# Minibinder mutations against a bacterial cupin domain-containing protein

The target was a cupin domain-containing protein from Bacteria.

Target sequence: MEVLVMITADEIINLMGLKPLFPEGGYYVETYRSPMVLDGRQINLEEGDVRELFSAIYYLLAGRRVSRLHRLRSDEIYHLYLGGPLRMLLLYPDGIGEVITLGVDLAIGQRPQVLVPAGVWQGSWLEGGVDFAFMGTTMAPAYNPDDFELAEREKMVYEYPQFEVIINRLT

Starting binder: QVDPDDLKDLFAKLLKIVEKFKDDEDEEDVEFALMEALEKFKKGNGKTSADFQDLLTEIYAYFLSLARQ

This is the structural model for those sequences.
Amino acid sequence: MEVLVMITADEIINLMGLKPLFPEGGYYVETYRSPMVLDGRQINLEEGDVRELFSAIYYLLAGRRVSRLHRLRSDEIYHLYLGGPLRMLLLYPDGIGEVITLGVDLAIGQRPQVLVPAGVWQGSWLEGGVDFAFMGTTMAPAYNPDDFELAEREKMVYEYPQFEVIINRLT
Amino acid sequence: QVDPDDLKDLFAKLLKIVEKFKDDEDEEDVEFALMEALEKFKKGNGKTSADFQDLLTEIYAYFLSLARQ
């Protein structure tokens, strides 16, 4: 008897060893961190700072949970593995932003791979009826908690007023 | 270093959050409340070290596990 028809978010958390991600939200585990290192001066960081070349995680978002609006100093590529679609708010310089969809329905313009450039504000959520999105992300240079910046609601609404409703959901 | 009295107050707040939702278990609401409390504590403390972040993550995971019991 096959039991693979409907895997749940809790089963994924248990099988993949995911742990809660604070303060962003969701669940994750780091699967790789490159031992190669980059000089911070070459990558627009302070002298003496070091970053590994890249790191990778599994990431899970489920239910009404959100990835809270934040930015990082590294490029981050998302790859959807199971479930979705995942909705993402991207906020660029000069008050520009967009909502994109990480998903597998190519015919309607969804893509299972998305790049979030360094310095771009990002947050994500699931639409009603979507149980979970299980994905991987790779960051280059590697994730460093010193680079993580959580958005402040009032500042973000001021700069991106057209996205106030979504910003409120993600802050 | 974190003031022990501040940490004690934080734990009391987090326990109250867990107790409030225990019988009417909406895990997602508990998670939001725990995150909010920990974010406020982080801001009030002003620390950004990796060790402090790890501590907050461990506290979050612990109280979330309590809520699931």

Every structure and binding outcome here was computed, and none was measured.

## Leu38Glu/Lys43Glu/Arg68Gln

With Leu38Glu/Lys43Glu/Arg68Gln applied, binding was predicted to weaken relative to the starting design, and no reliable pose emerged. The binder's Leu38 (helix 2) had packed against target Phe22, and its Arg68 (helix 3) had formed a salt bridge with target Asp10. Lys43 had no stable contact. A charge beside the aromatic ring or the loss of that charge pair could explain the drop.

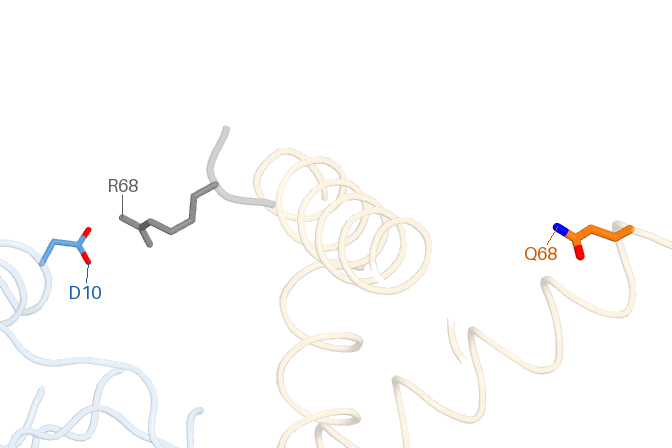
Arg68Gln near target Asp10, with the variant overlaid on the earlier pose, the old side chain gray, the new one orange and target residues blue. These views use one predicted model apiece and draw its polar contacts as dashes; only those that persist from model to model count as bonds in the text.

## Glu28Val/Asp29Asn/Thr57Asn

For Glu28Val/Asp29Asn/Thr57Asn, the predicted call was improved binding. In helix 2, Val28 gave up glutamate's polar bonds to target Arg64 and Arg65 but still packed against both, and Asn29 replaced a salt bridge to Arg64 with a hydrogen bond. In helix 3, where threonine had only grazed the target, Asn57 hydrogen-bonded to the backbone of target Phe22. That bond may have outweighed the lost charge pairs. This variant became the running best.

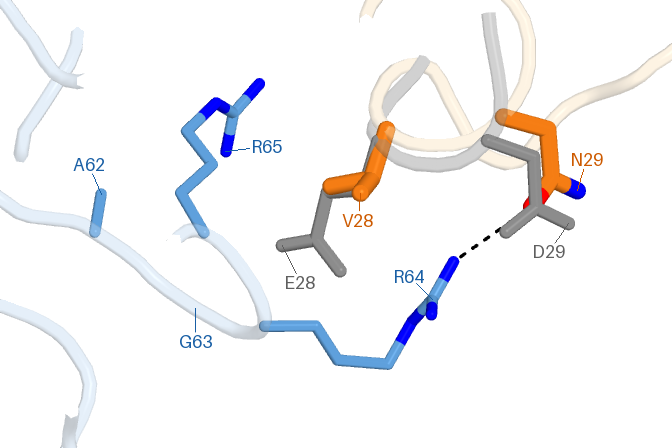
Glu28Val and Asp29Asn beside target Arg64 and Arg65.

## Met35Phe/Gln53His

Between the running best and Met35Phe/Gln53His, the running best was by far the better predicted binder. Met35 (helix 2) had rested against target Phe22, while Gln53 (helix 3) had hydrogen-bonded to that residue's backbone and packed on target Pro145. Both flexible side chains became rigid rings, which perhaps fitted poorly, and the variant could not be placed with confidence.

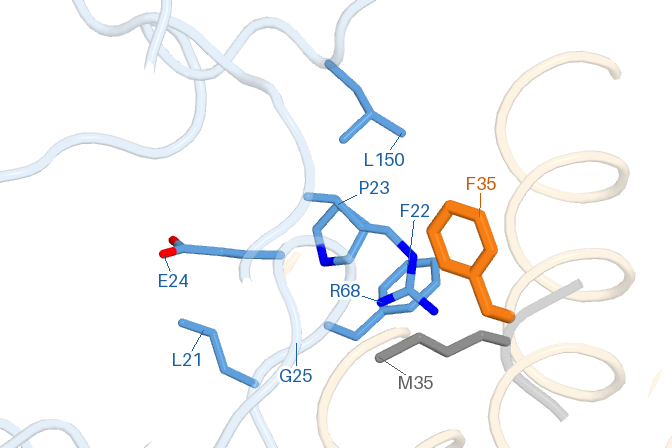
Met35Phe with target Phe22, Pro23, Arg68 and Leu150.

## Leu14Gly/Gln53His

The complex bearing Leu14Gly/Gln53His was predicted to be much looser than that of the running best, and its pose was uncertain. Histidine again displaced the glutamine that bonded to the target's Phe22 backbone. However, Leu14 had no lasting target contact, and glycine there could have destabilized helix 1, so the cause remained ambiguous.

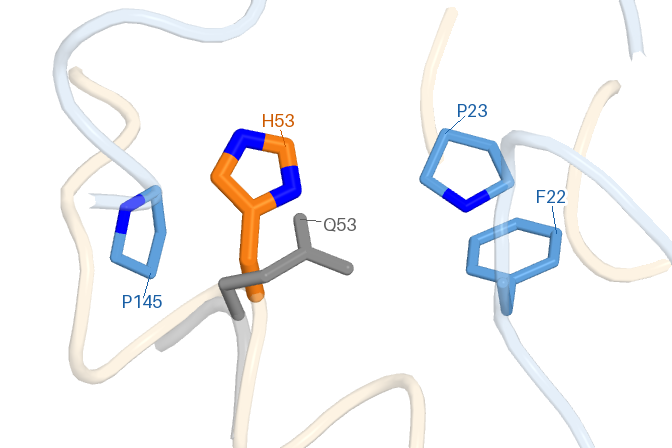
Gln53His with target Phe22, Pro23 and Pro145.

## Tyr60Phe/Ala61Met

The Tyr60Phe/Ala61Met variant was expected to bind far less avidly than the running best. In helix 3, Phe60 still packed on target Pro20 and Phe22, and Met61 reached beyond Pro20 to Lys19. The binder's Arg68 gained a hydrogen bond to target Tyr27, but Asn57 lost its backbone bond, and packing by Glu31 and Glu39 disappeared. The bulkier residue at 61 may have nudged the binder out of register.

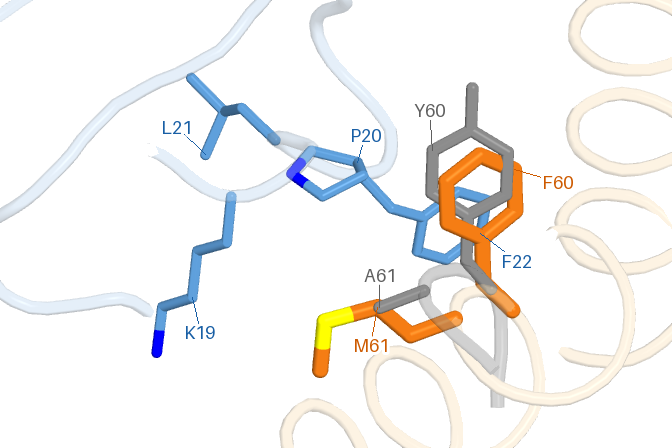
Tyr60Phe and Ala61Met against target Lys19 through Phe22.

## Met35Phe/Leu38Ile/Ala61Val

When Met35Phe/Leu38Ile/Ala61Val was applied, modelled binding fell sharply below the running best, leaving no dependable pose. Met35 and Leu38 had contacted target Phe22, and Ala61 had sat against target Pro20. All the replacements were hydrophobic, suggesting that shape mattered, or that the β-branched isoleucine and valine suited the helices poorly.

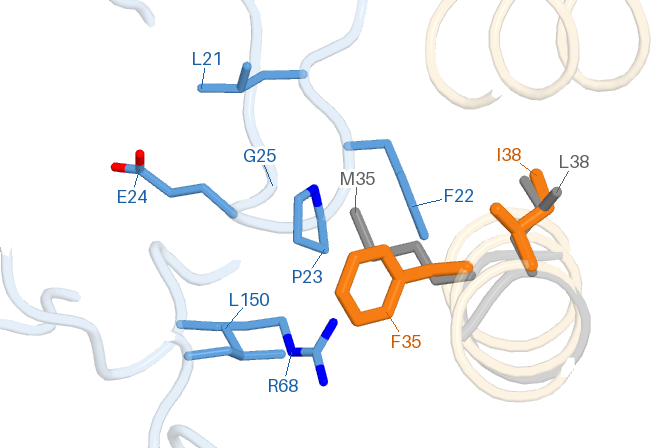
Met35Phe and Leu38Ile near target Phe22 and Pro23, with the variant overlaid on the earlier pose.

## Val28Gln/Gln53Lys

The prediction for Val28Gln/Gln53Lys was greatly reduced binding, with no trustworthy pose. Val28 had packed on target Arg64 and Arg65. Lysine at 53 removed the amide that bonded to the target's Phe22 backbone and, like histidine, may have been unable to reproduce its geometry.

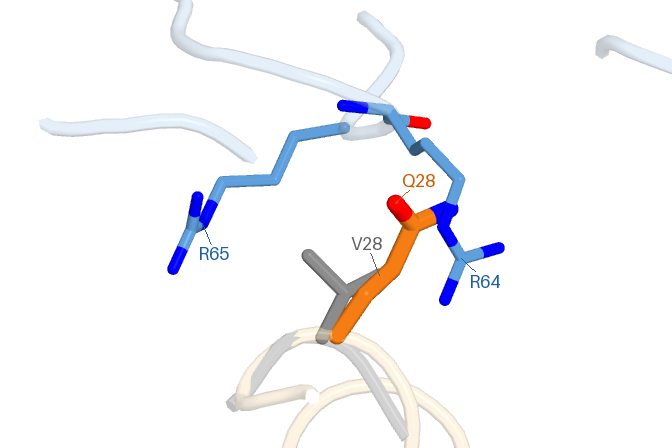
Val28Gln beside target Arg64 and Arg65, with the variant overlaid on the earlier pose.

## Asp51Ala/Leu64Val

Of the running best and Asp51Ala/Leu64Val, the better predicted binder was the variant. Both sites lay in helix 3: position 51 made no consistent contact before or after, and Val64 packed on target Pro20 as leucine had. Elsewhere, Asn57 gained a hydrogen bond to target Tyr28, Met35 reached target Pro23, and Glu31 traded packing on target Arg65 for a hydrogen bond to Tyr27. The smaller valine may have let the binder settle closer, or alanine may have steadied the helix. Both mutations were carried forward.

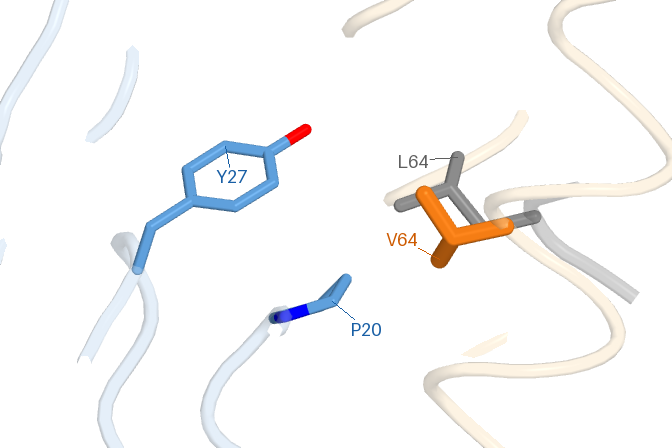
Leu64Val with target Pro20 and Tyr27.

## Asp26Glu/Tyr60Trp

The Asp26Glu/Tyr60Trp complex was computed to be far looser than that of the running best, with its arrangement unresolved. Asp26, in a binder loop, had paired with target Arg64, and Tyr60 had lain across target Pro20, Leu21 and Phe22. Glutamate preserved the charge, so the larger tryptophan ring seemed the likelier problem.

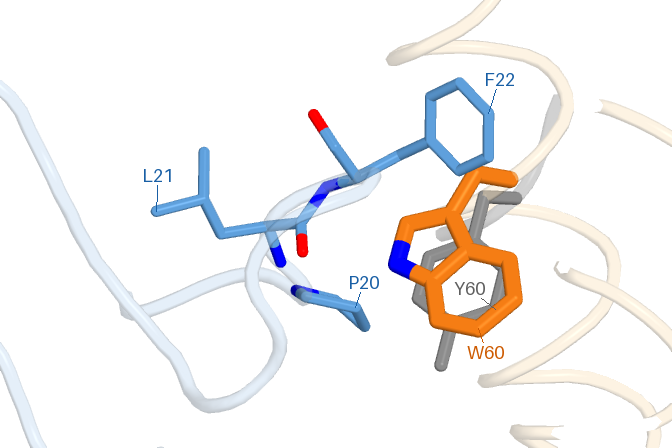
Tyr60Trp against target Pro20, Leu21 and Phe22.

## Ala61Arg/Val64Ile

The Ala61Arg/Val64Ile variant was predicted to bind much more weakly than the running best and found no convincing pose. Both original residues had packed on target Pro20. Arginine probably crowded the spot that alanine had filled, although isoleucine added bulk too.

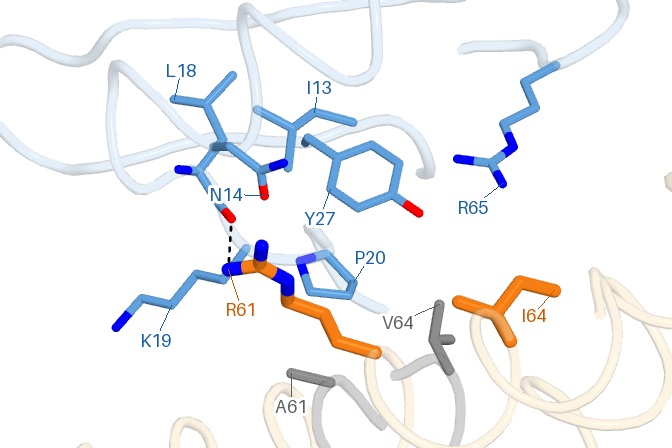
Ala61Arg and Val64Ile near target Lys19, Pro20 and Tyr27.

## Asn29Leu/Phe32Val

Applying Asn29Leu/Phe32Val was predicted to weaken binding severely, and the pose became unreliable. In helix 2, Asn29 had hydrogen-bonded to target Arg64, which leucine's side chain cannot do, and Phe32 had only brushed the same arginine. Such modest contacts did not explain so large a drop.

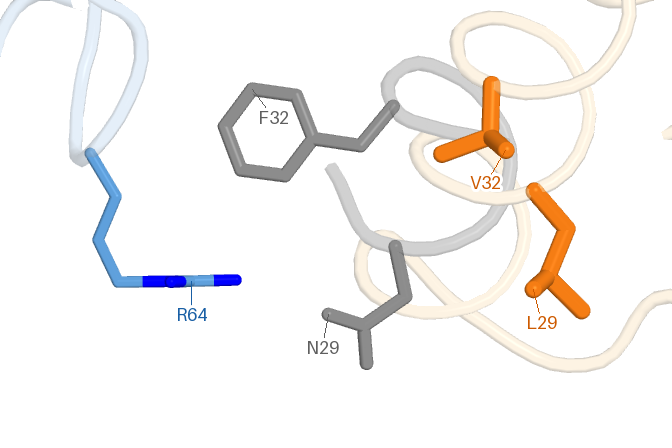
Asn29Leu and Phe32Val near target Arg64, with the variant overlaid on the earlier pose.

## Glu27Asp/Asn57Met

For Glu27Asp/Asn57Met, the computed verdict was reduced binding. Asp27 (helix 2) kept the salt bridge to target Arg65 and escaped an unfavorable approach to target Asp10. Met57 packed on target Leu21, Phe22 and Tyr28 but lost asparagine's hydrogen bonds to Tyr28 and the Phe22 backbone. Nonpolar packing apparently did not make up for them.

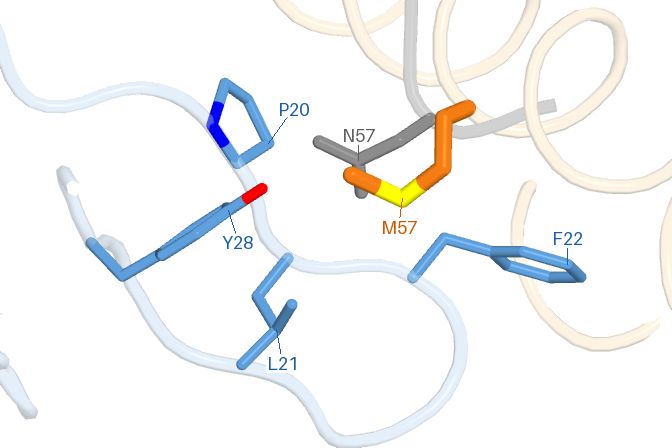
Asn57Met with target Leu21, Phe22 and Tyr28.

## Glu39Ile/Asn57Trp

Set against Glu39Ile/Asn57Trp, the running best remained much the stronger predicted binder, and the variant had no settled pose. Glu39 (helix 2) had packed on target Phe22 and formed a salt bridge with target Arg68. Isoleucine removed that charge, while tryptophan was probably too large for the polar site Asn57 had occupied.

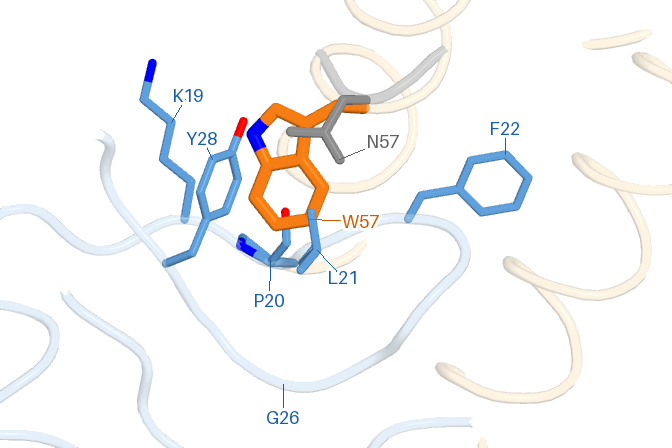
Asn57Trp near target Phe22 and Tyr28, with the variant overlaid on the earlier pose.

## Glu31Ala/Thr48His/Arg68Tyr

With Glu31Ala/Thr48His/Arg68Tyr, the modelled complex was much looser than with the running best and its pose doubtful. The binder's Glu31 and Arg68 had formed salt bridges with target Arg65 and Asp10, respectively, and both had hydrogen-bonded to target Tyr27. Thr48, in a loop, had only skimmed target Asp146. Stripping that polar network plausibly caused the decline.

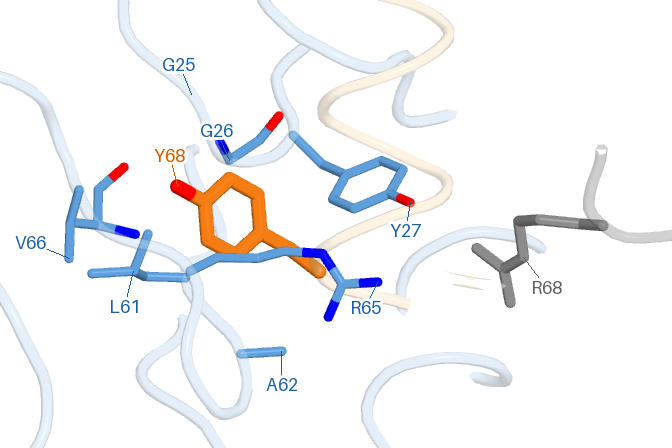
The binder's Arg68Tyr near target Tyr27 and Arg65, with the variant overlaid on the earlier pose.

## Glu36Arg/Glu39Tyr

The Glu36Arg/Glu39Tyr variant was expected to bind far more avidly than the running best. In helix 2, Tyr39 gave up the salt bridge to target Arg68 but packed on target Phe22, Pro23 and Leu150, and hydrogen-bonded to the Leu150 backbone. Tyrosine suits such a site because it pairs a broad ring with a polar tip. Position 36 had made no regular contact, but Arg36 bonded to the backbone of target Thr171, despite the like charge of nearby target Arg153.

The binder's Phe32 also came to pack on target Val66, Arg68 and Leu170, while Asn29 and Glu31 lost their hydrogen bonds to target Arg64 and Tyr27. The broader interface probably explained the gain, though neither mutation was tested alone. This became the running best.

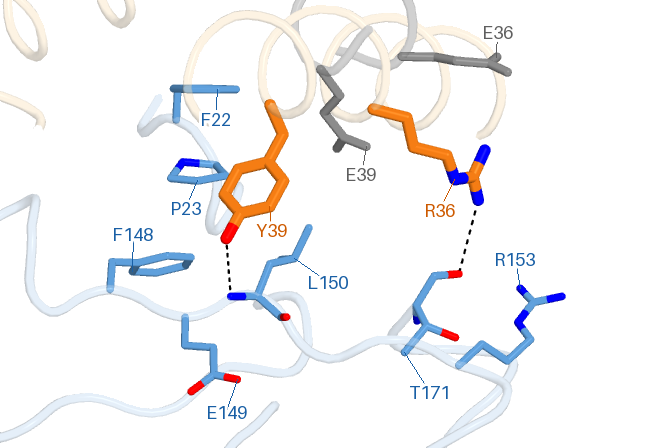
Glu39Tyr and Glu36Arg with target Phe22, Pro23, Leu150, Arg153 and Thr171.

## Asp26Asn/Val64Pro

Once Asp26Asn/Val64Pro was introduced, predicted binding dropped steeply and no credible pose remained. Asparagine removed the charge that paired with target Arg64. The binder's Val64 no longer touched the target consistently, but proline there could have distorted helix 3.

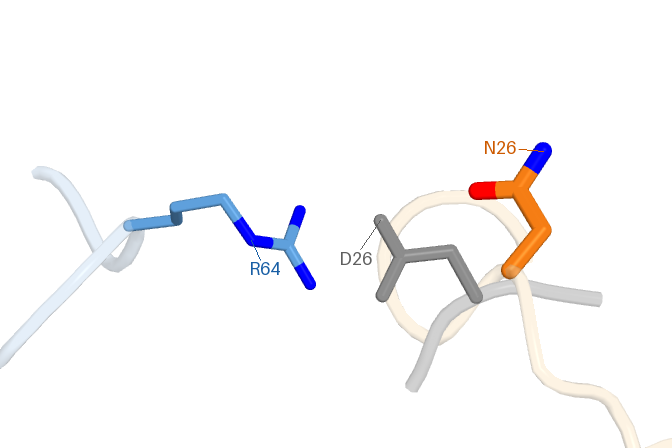
Asp26Asn beside target Arg64, with the variant overlaid on the earlier pose.

## Asn57Asp/Ala61Gln

The predicted call on Asn57Asp/Ala61Gln was much poorer binding. Asp57, whose side chain cannot donate a hydrogen bond, lost the bonds to target Phe22 and Tyr28. Gln61 added packing on target Lys19 and a bond to the Pro20 backbone, but the binder shifted. Although Asn29 and Glu31 regained their earlier hydrogen bonds, Phe32 left its patch and Glu27 again approached target Asp10. The new contacts seemingly came at the expense of overall fit.

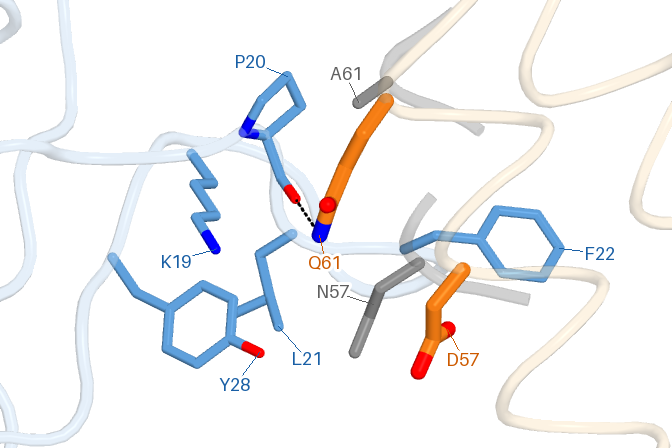
Ala61Gln and Asn57Asp with target Lys19, Pro20, Phe22 and Tyr28.

## Glu27Gln/Val28His

Of Glu27Gln/Val28His and the running best, the latter was predicted to bind far better. Neutral Gln27 lost the salt bridge to target Arg65, and His28 packed only on target Arg64. Glu31 gained a backbone hydrogen bond with target Arg68, but the binder's Phe32, Thr48 and Asn57 lost contacts with target Leu170, Asp146 and Tyr28, respectively. Releasing Arg65 may have loosened distant parts of the interface.

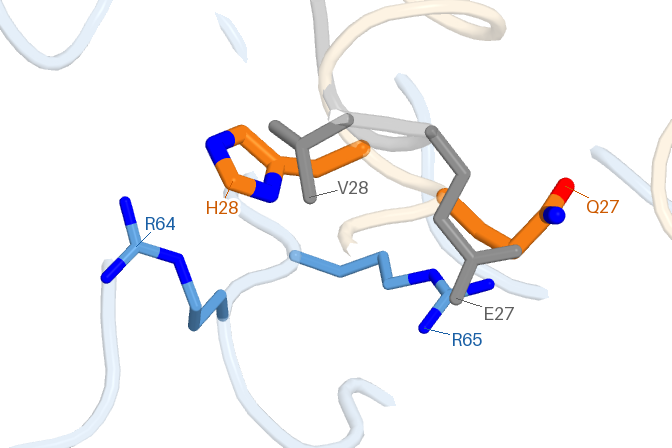
Val28His and Glu27Gln beside target Arg64 and Arg65.

## Met35Gln/Leu38Ala

The complex carrying Met35Gln/Leu38Ala was predicted to be far looser than that of the running best. Met35 had packed on target Phe22, Pro23, Arg68 and Leu150, whereas polar Gln35 retained only Arg68. Ala38 still touched Phe22, with less surface to offer. Phe32 lost target Leu170, and Tyr60 lost target Leu21 and a hydrogen bond to target Arg68. Thinning the hydrophobic cover around Phe22 was the probable cause.

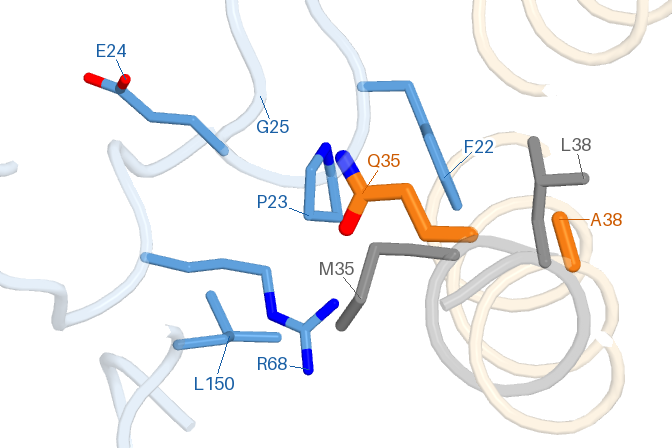
Met35Gln and Leu38Ala with target Phe22, Pro23, Arg68 and Leu150.

## The final design

The overall best carried Glu28Val/Asp29Asn/Glu36Arg/Glu39Tyr/Asp51Ala/Thr57Asn/Leu64Val. It was predicted to bind far better than the starting design, with a confidently modelled interface.

Final binder: QVDPDDLKDLFAKLLKIVEKFKDDEDEVNVEFALMRALYKFKKGNGKTSAAFQDLLNEIYAYFVSLARQ

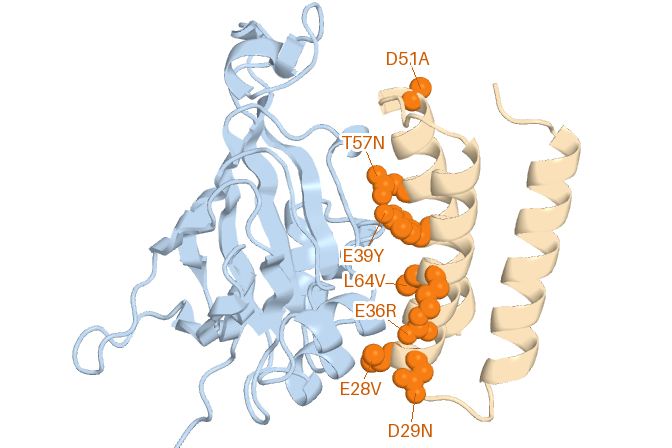
The final complex, with the target pale blue, the binder pale orange and side chains that differ from the start as orange spheres.

## What the predictions favored

Mutations always came in groups, so preferences at single positions are inferences.

The interface centered on the target's loop residue Phe22 and its neighbors. The predictions favored surrounding it with the binder's flexible Met35, aliphatic Leu38 and Leu56, and aromatic Tyr39 and Tyr60. They also favored the amides of Gln53 and Asn57, which hydrogen-bonded to its backbone. Against target Pro20, a small Ala61 was preferred, and every variant with a larger residue there fared much worse.

At one edge, the predictions favored acidic binder residues at 26, 27 and 31 to pair with target Arg64 and Arg65, with a compact Val28 packed against those arginines. They also favored extending toward target Leu150, Leu170 and Thr171 through Tyr39, Phe32 and Arg36. The binder's Lys42, Lys47 and Thr48 added contacts at target Pro145 and Asp146.

The predictions argued against charged or polar residues at binder positions 35 and 38, and against reshaping the side chains around target Phe22 at 35, 38 and 60, even conservatively. They likewise disfavored replacing the amides at 53 and 57 or neutralizing the acids at 26, 27 and 31. Extra local contacts did not help when the wider interface slipped.